An arginine with two glutamates nearby gives a charged corner to a site otherwise rich in leucine and valine. The site belongs to the target, a phage protein Gp138 N-terminal domain-containing protein from Deinococcus. All structures and outcomes here are model predictions, and none comes from an experiment.

Target sequence: MITTAQLQSLTRPQLKRVFEALGNDLLIVRPTTTVNADGFDSPGVEVSAIVRGLLLPISTDRRVKLAATGGQLAIPAFEALLPHDAPVTEPGFVIRLAGVNYYPTADAIDEGSQGVLLVVPLAAPGNRG

Starting binder, a 63-residue minibinder: DRLDEAIEELRRAAERLPEPVRRVFSRLAYALERVGEETDRPQDDPAREAAEILYEVTRQAPR

Predicted starting complex, target first:
């Protein structure tokens, strides 16, 4: 029987290599307040971290399972697969890839509660409104 | 091709693992499949190599 600690020891380094080889730089973007060029206070955003991960469309079977679990603010269309230590446990971020913003539909999920893979369900781009 | 074979081997190995470990590797097999489908790189050595690495992890995991 594998323990959680054994799984983590075997899997975390290899997942890091996978994300570095195949992933993209995903920007974790969080709100700030800035003074714009017009001198007004305005809501802004700041990149709080850059994470190597995979941002992928969700399969139909997975979308059904996510809808059944509840807690979704919108129907997810994409997921970000992130290393266990990605700074996404605090809500209130957007994931940006190639200039496109992906908004979380729920809090990050520790897949299988194993401490090796974080999954963030995401709305389709342009579906914020 | 070789990427598809590596992913299928990983998927089969993952199905033999108990939950909750199985879902971690099943998700990763799906992710690699999607990466292979969405790239325009006919030689997807990084995805194939990743699938082989993860397969080795499933073999090293104690039952």
């Amino acid at each position: 029987m594998i323990t959680t600690a054994q799984l983590q020891s075997l899997t975390r380094p290899q997942l890091k290599r996978v994300f570095e080889a195949l992933g993209n730089d995903l920007l974790i973007v969080r709100p700030t307040t800035t003074v714009n060029a017009d001198g007004f206070d305005s809501p802004g955003v700041e990149v709080s971290a850059i994470v190597r991960g995979l941002l992928l469309p969700i399969s139909t079977d997975r979308r059904v399972k996510l809808a059944a679990t509840g807690g979704q603010l919108a129907i997810p269309a994409f997921e970000a697969l992130l290393p266990h230590d990605a700074p996404v446990t605090e809500p209130g971020f957007v994931i940006r890839l190639a200039g496109v913003n992906y908004y979380p539909t729920a809090d990050a999920i520790d897949e299988g509660s194993q401490g090796v893979l974080l999954v963030v369900p995401l709305a389709a781009p342009g579906n914020r409104g | 091709d070789r990427l598809d074979e590596a992913i299928e081997e990983l998927r089969r190995a993952a199905e033999r693992l108990p939950e909750p470990v199985r879902r971690v590797f099943s998700r990763l097999a799906y992710a690699l499949e999607r990466v292979g489908e969405e790239t325009d790189r006919p030689q997807d050595d990084p995805a194939r190599e990743a699938a082989e690495i993860l397969y080795e992890v499933t073999r090293q995991a104690p039952r």

The binder meets the target mainly through its second and third helices. Each variant is built on the parent, meaning the best design so far, and compared with it. Substitutions are always in the binder.

A61N replaces an alanine in helix 3 that only grazes the target's Ile2 and Leu10. With A61N, the binder is predicted to hold the target less firmly. No reliable pose emerges, but a larger, polar amide may sit badly beside those hydrocarbon side chains.

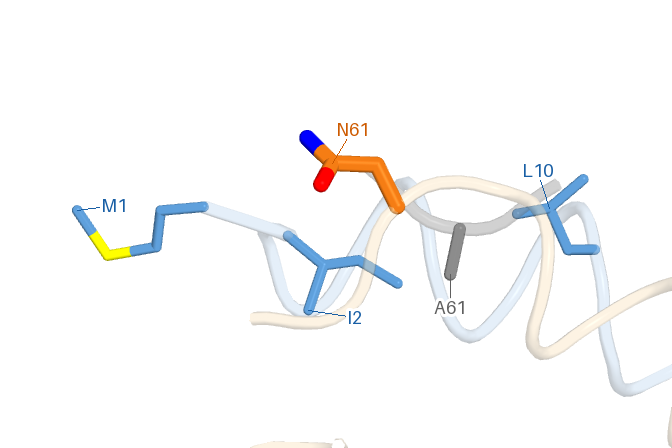
A61N laid onto the parent's pose near target Met1, Ile2 and Leu10, with the old side chain gray, the new one orange and target residues blue. The close-ups each come from a single predicted structure, whose polar contacts are dashed; the description keeps to bonds found in a majority of the models.

R27H changes a helix 2 arginine that forms salt bridges with the target's Glu79 and Glu111 and packs against its Leu117, but also presses against the like charge of its Arg62. In the model, R27H behaves as an improved binder. His27 hydrogen-bonds to target Arg62, Glu79 and Glu111 and touches Val119, while binder Tyr30 gains contact with Arg62. A mostly neutral imidazole, able to donate and accept hydrogen bonds, probably serves this mixed cluster without the repulsion. R27H becomes the parent.

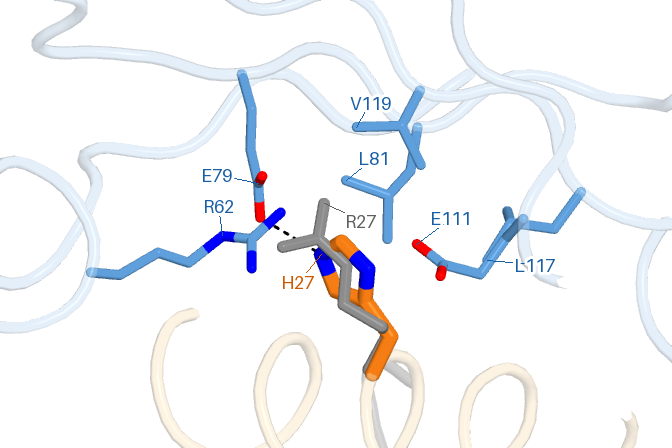
R27H among target Arg62, Glu79, Leu81, Glu111, Leu117 and Val119.

V21P and I53L come together. Val21, early in helix 2, rests on the target's Leu7, and Ile53 in helix 3 on its Gln14. The pair appears to impair predicted binding. Pro21 contacts target Gln14's distant counterpart Gln114 instead of Leu7, and Leu53 only brushes Gln14 and Arg17. Losing the hydrophobic contact with Leu7 is a plausible cost, though the substitutions are not separated here.

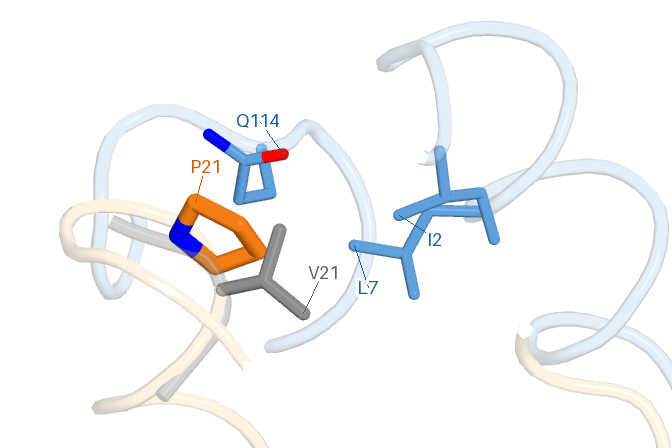
V21P with target Ile2, Leu7 and Gln114.

R63Q alters the binder's C-terminal residue, which in the parent hardly reaches the target's Met1. For predicted binding, R63Q is neutral. Gln63 makes the same faint contact, suggesting that the charge here matters little. The parent stays.

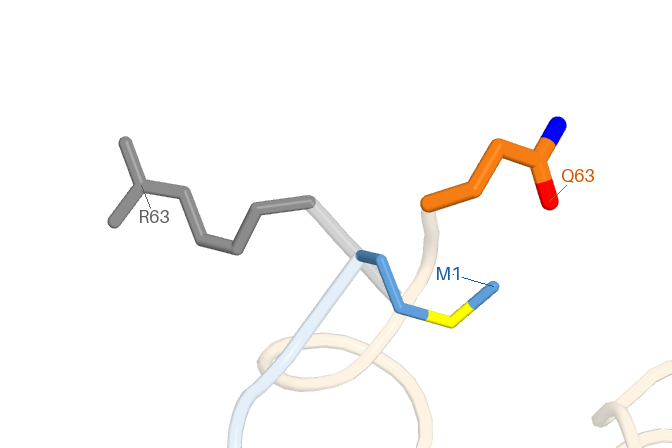
R63Q beside target Met1.

P20L and Y30F both fall in helix 2. Pro20 lies against the target's Gly112 and Gln114, while Tyr30 hydrogen-bonds to its Ser59 and packs against Ser59 and Arg62. Against the parent, predicted binding goes to the parent by a wide margin. The variant has no dependable pose. It gives up both a rigid proline at the helix start and the tyrosine hydroxyl, and their effects cannot be told apart.

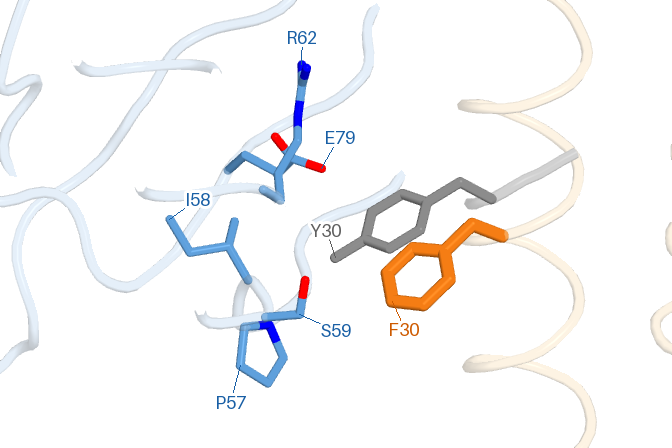
Y30F with target Pro57, Ile58, Ser59, Arg62 and Glu79.

Q60R and R63H change Gln60, which meets the target's Leu10 from helix 3, and Arg63, with its marginal reach to target Met1. On this prediction, the pair would make binding no different. Arg60 still leans on Leu10, presumably through its aliphatic stem, and His63 finds no lasting partner. Neither is kept.

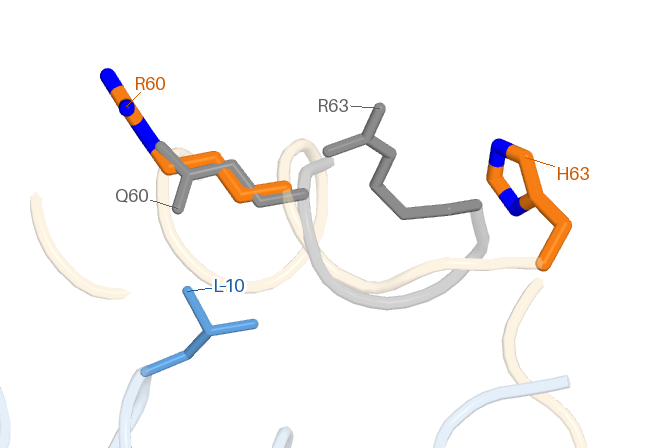
Q60R and R63H with target Leu10.

Y30D removes the ring that lies against the target's Ser59 and Arg62, along with the hydrogen bonding to Ser59. With Y30D, the binder is expected to hold the target about as firmly. Asp30 makes no steady contact, but binder Arg34 gains a salt bridge to target Glu79 and a hydrogen bond to the Pro57 backbone, and binder Arg63 bonds backbone to backbone with target Met1. These gains may offset the loss. The parent keeps Tyr30, although it seems dispensable.

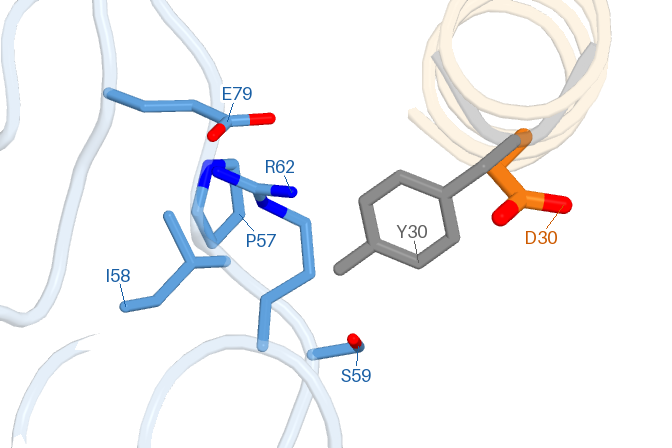
Y30D with target Pro57, Ile58, Ser59, Arg62 and Glu79.

R23K and A50D affect one helix each. Arg23 packs against the target's Glu111 and Gly112, and Ala50 against its Val18. The variant is modelled as a severely compromised binder, and its placement is uncertain. Lysine preserves the charge at 23, whereas aspartate brings a charge to a hydrophobic surface, which makes A50D the likelier, though unproven, cause.

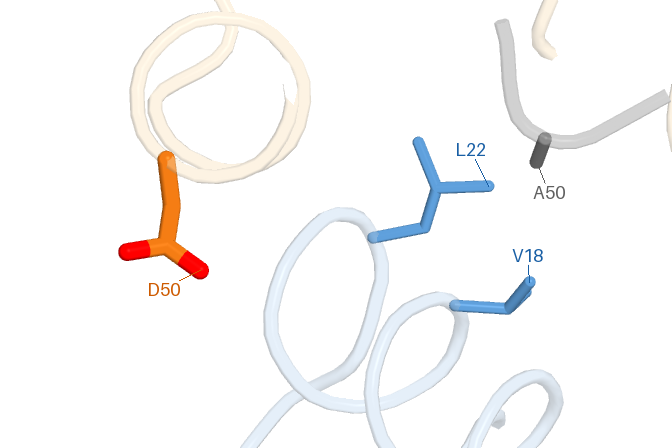
A50D laid onto the parent's pose, with target Val18 and Leu22.

A31W enlarges a helix 2 alanine that just skims the target's Leu56 and Leu81. A31W appears to weaken binding in the model. Trp31 does pack against target Leu56, Glu79 and Leu81, and binder Arg34 gains a hydrogen bond to the Pro57 backbone. However, Arg34 leaves Leu56, and binder Phe25 loses target Thr11. The indole may be too bulky to fit without displacing its neighbours.

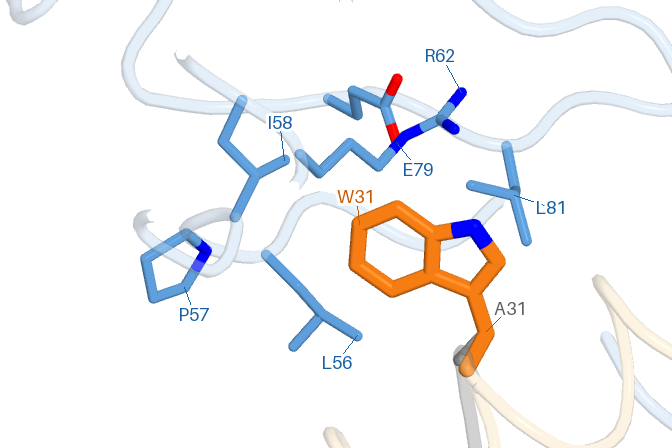
A31W with target Leu56, Pro57, Ile58, Arg62, Glu79 and Leu81.

Y30Q and A31K replace the tyrosine at the target's Ser59 and Arg62 and the alanine near its Leu56 and Leu81. For predicted binding, the pair is strongly detrimental. No trustworthy pose results. Since Y30D was tolerated, suspicion falls more on Lys31, a long, charged side chain facing leucines.

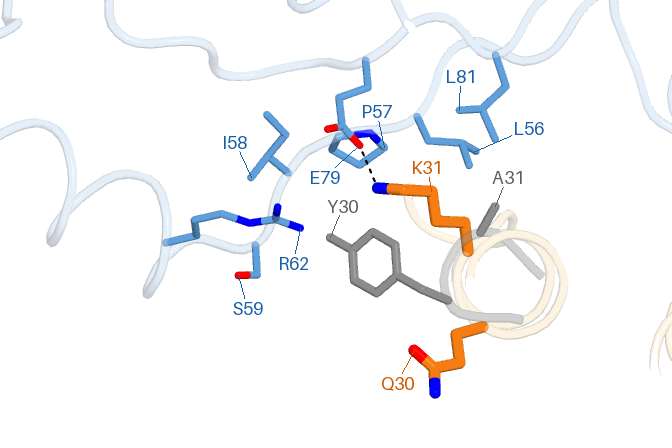
Y30Q and A31K with target Leu56, Pro57, Ile58, Ser59, Arg62, Glu79 and Leu81.

L54Y changes a helix 3 leucine seated on the target's Val18. In the predicted comparison, the parent has a large advantage. The model cannot place the variant with confidence. A longer, rigid ring with a polar tip probably does not fit where leucine meets the target helix.

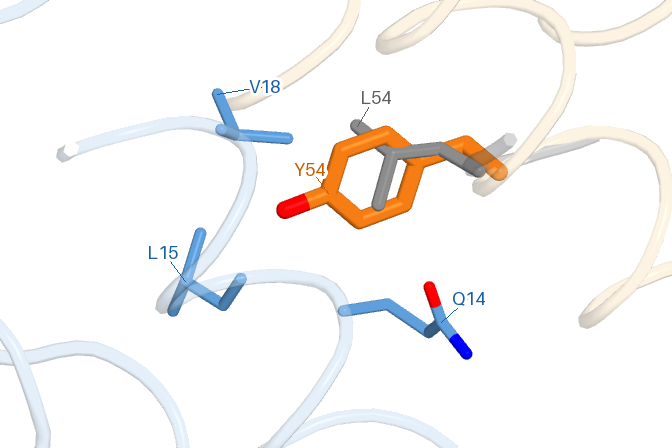
L54Y with target Gln14, Leu15 and Val18.

R23Q and L28Q put two glutamines into helix 2. Arg23 lies along the target's Glu111 and Gly112, and Leu28 spans its Leu15 and Leu117. On this prediction, binding would be much weaker. The pose is unresolved. An amide between two leucines is likely to be costly, but removing a positive charge near Glu111 could also contribute.

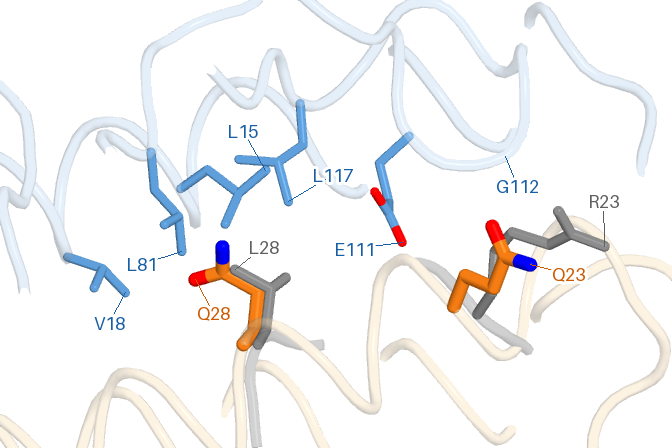
L28Q and R23Q with target Leu15, Val18, Leu81, Glu111, Gly112 and Leu117.

Y30H and A50F replace the tyrosine bonded to the target's Ser59 and the alanine on its Val18. With these, the binder is predicted to hold the target far less firmly. His30 has no persistent contact. Phe50 reaches target Gln14, Leu15 and Val18, but elsewhere in helix 3, Ala47 loses target Leu22 and Val57 loses Thr11 and Gln14. The phenyl ring may wedge the helices apart, although Y30H could share the blame.

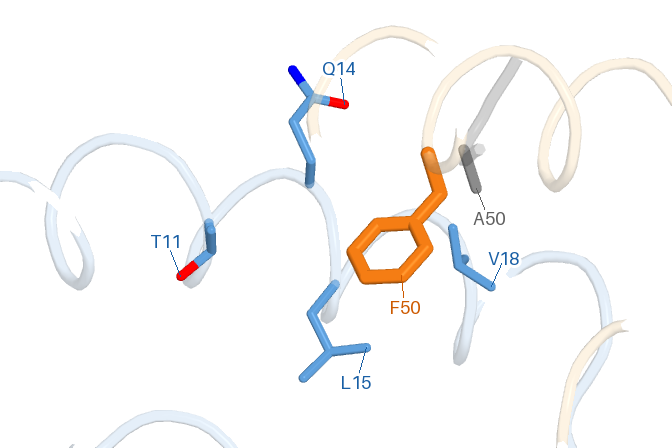
A50F with the parent laid onto the variant's pose, showing target Thr11, Gln14, Leu15 and Val18.

V24I is combined with I53L. Val24 in helix 2 sits against the target's Glu111, Gln114 and Val116, and Ile53 against its Gln14. This variant behaves as an improved binder in the prediction. Ile24 keeps the same partners, perhaps filling the space better with its extra carbon, and Leu53 packs against both Gln14 and Arg17. Neither can be credited alone, though the result points toward V21P as the earlier liability. Both enter the parent.

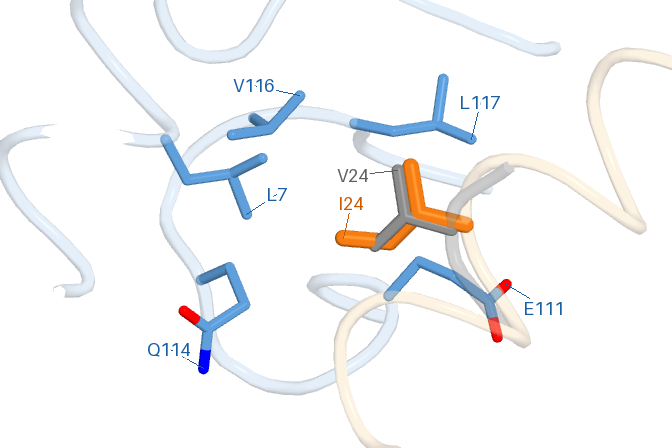
V24I with target Leu7, Glu111, Gln114, Val116 and Leu117.

A47R and A50I enlarge two helix 3 alanines, which touch the target's Leu22 and Val18 respectively. The pair appears to impair computed binding. Arg47 stays on Leu22, Ile50 covers target Val18, Ala21 and Leu22, and binder Glu49 gains a salt bridge to target Arg17. Yet binder Leu28 loses target Leu117, and binder Val57 loses Thr11. As with Phe50, local bulk may disturb packing farther away.

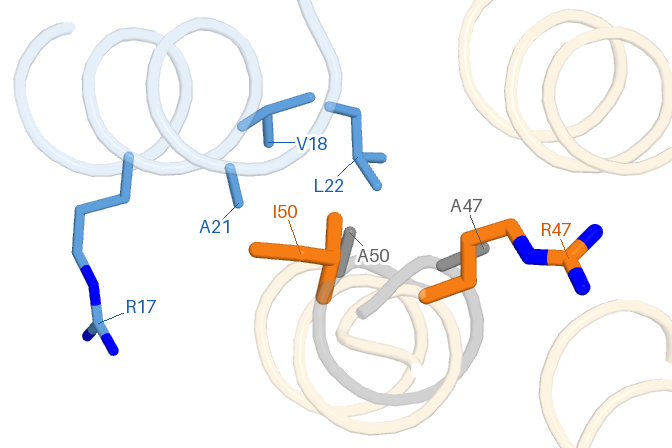
A50I and A47R with target Arg17, Val18, Ala21 and Leu22.

A47L and A50S change the same alanines, on the target's Leu22 and Val18. For predicted binding, this pair is beneficial. Leu47 packs against Leu22 and Ser50 against both Val18 and Leu22, although binder Phe25 loses target Leu7. Leucine plausibly offers Leu22 more hydrophobic surface, while serine stays small and uncharged, but their shares are unknown. Both are carried forward.

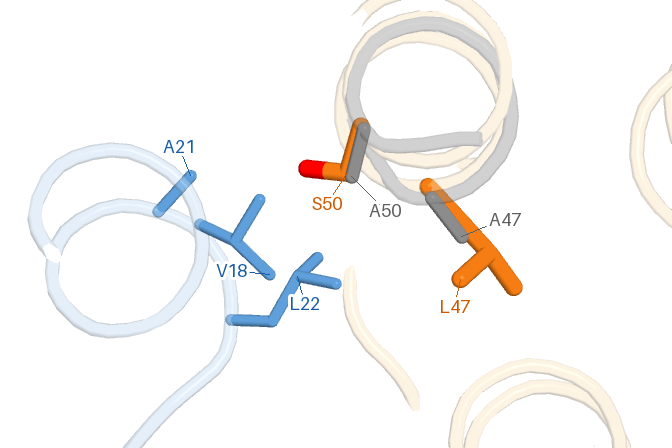
A50S and A47L with target Val18, Ala21 and Leu22.

P20G and V57T replace the proline on the target's Gly112 and Gln114 and the helix 3 valine nestled among its Leu10, Thr11 and Gln14. Set against the variant, the parent is far ahead in predicted binding. The pose shifts, and neither new residue keeps a steady contact. Binder Val21 and Leu28 lose target Leu7 and Leu117, while binder Leu3 moves onto Val18 and Ala21. Glycine's flexibility, threonine's polarity or both may unseat the helices.

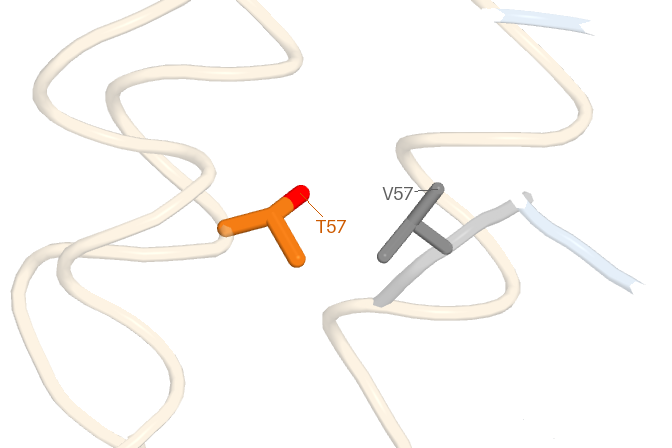
V57T with the parent laid onto the variant's pose, where no target residue is near enough to draw.

V35I extends a helix 2 valine that rests on the target's Leu56. On this prediction, V35I would leave binding about the same. Ile35 also reaches target Leu22 and Leu54, and the contacts do not explain why this brings no gain. Val35 stays.

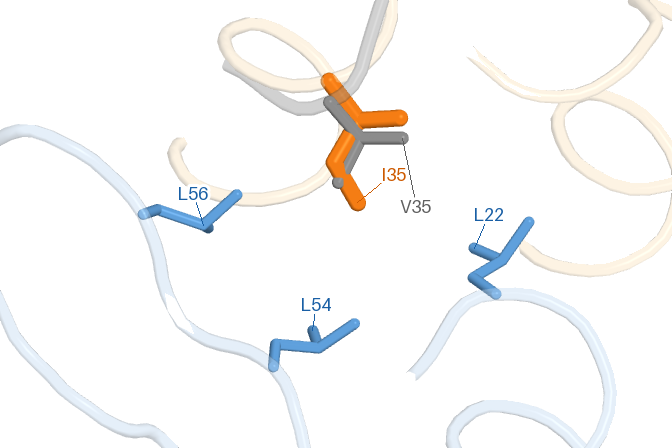
V35I with target Leu22, Leu54 and Leu56.

P20G and P42I remove two prolines, Pro20 on the target's Gly112 and Gln114 and Pro42, in a loop, on its Leu22. With both gone, the binder is predicted to hold the target much less firmly. No convincing pose is found. The prolines may fix the backbone as well as make contact. Every variant lacking Pro20 fares badly, but each carries a second substitution.

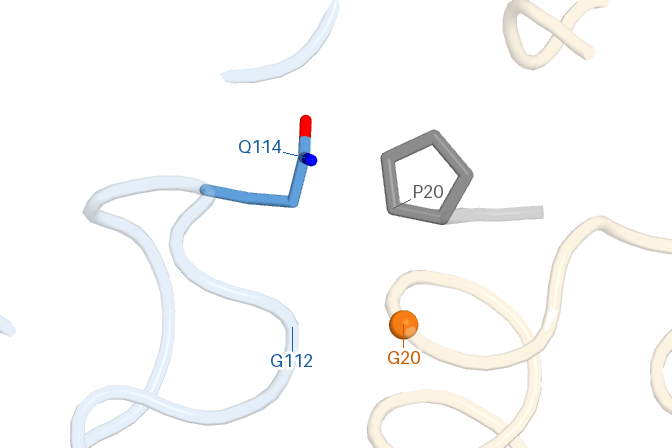
P20G with target Gly112 and Gln114.

The best design overall carries V24I, R27H, A47L, A50S and I53L. It is predicted to bind far better than the start, with a confidently modelled interface.

Final binder: DRLDEAIEELRRAAERLPEPVRRIFSHLAYALERVGEETDRPQDDPLRESAELLYEVTRQAPR

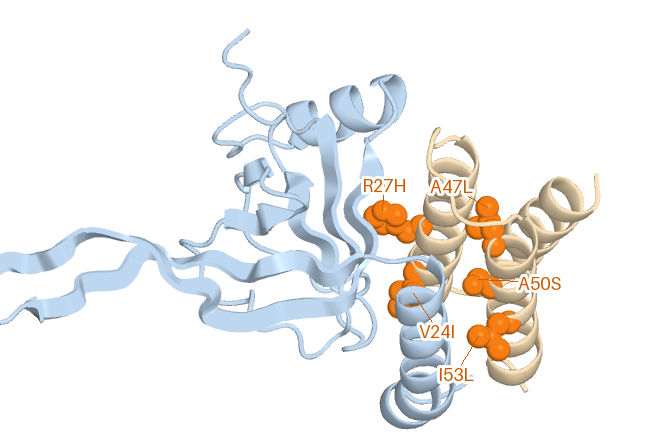
The final complex, with the target pale blue, the binder pale orange and side chains that differ from the start as orange spheres.

The predictions favor a binder that meets the target's Arg62, Glu79 and Glu111 with histidine at position 27, hydrogen bonding without a full positive charge. Around it, they favor closely fitted aliphatic residues: binder Val21 on target Leu7, Ile24 at Glu111 and Gln114, Leu28 across Leu15 and Leu117, Leu47 on Leu22, Leu53 along Gln14 and Arg17, Leu54 on Val18, and Val57 at Leu10 and Thr11. Much of that evidence comes from paired substitutions, as does the case for keeping binder Pro20, Arg23 and Pro42.

Binder positions 31, 50 and 61 do best small and uncharged, while 30, 35, 60 and 63 allow some variation. The predictions argue against large rings at 31, 50 and 54, and against charges or amides facing the target's leucines and valines at close range. Extra contacts seem worthwhile only when both helices stay seated.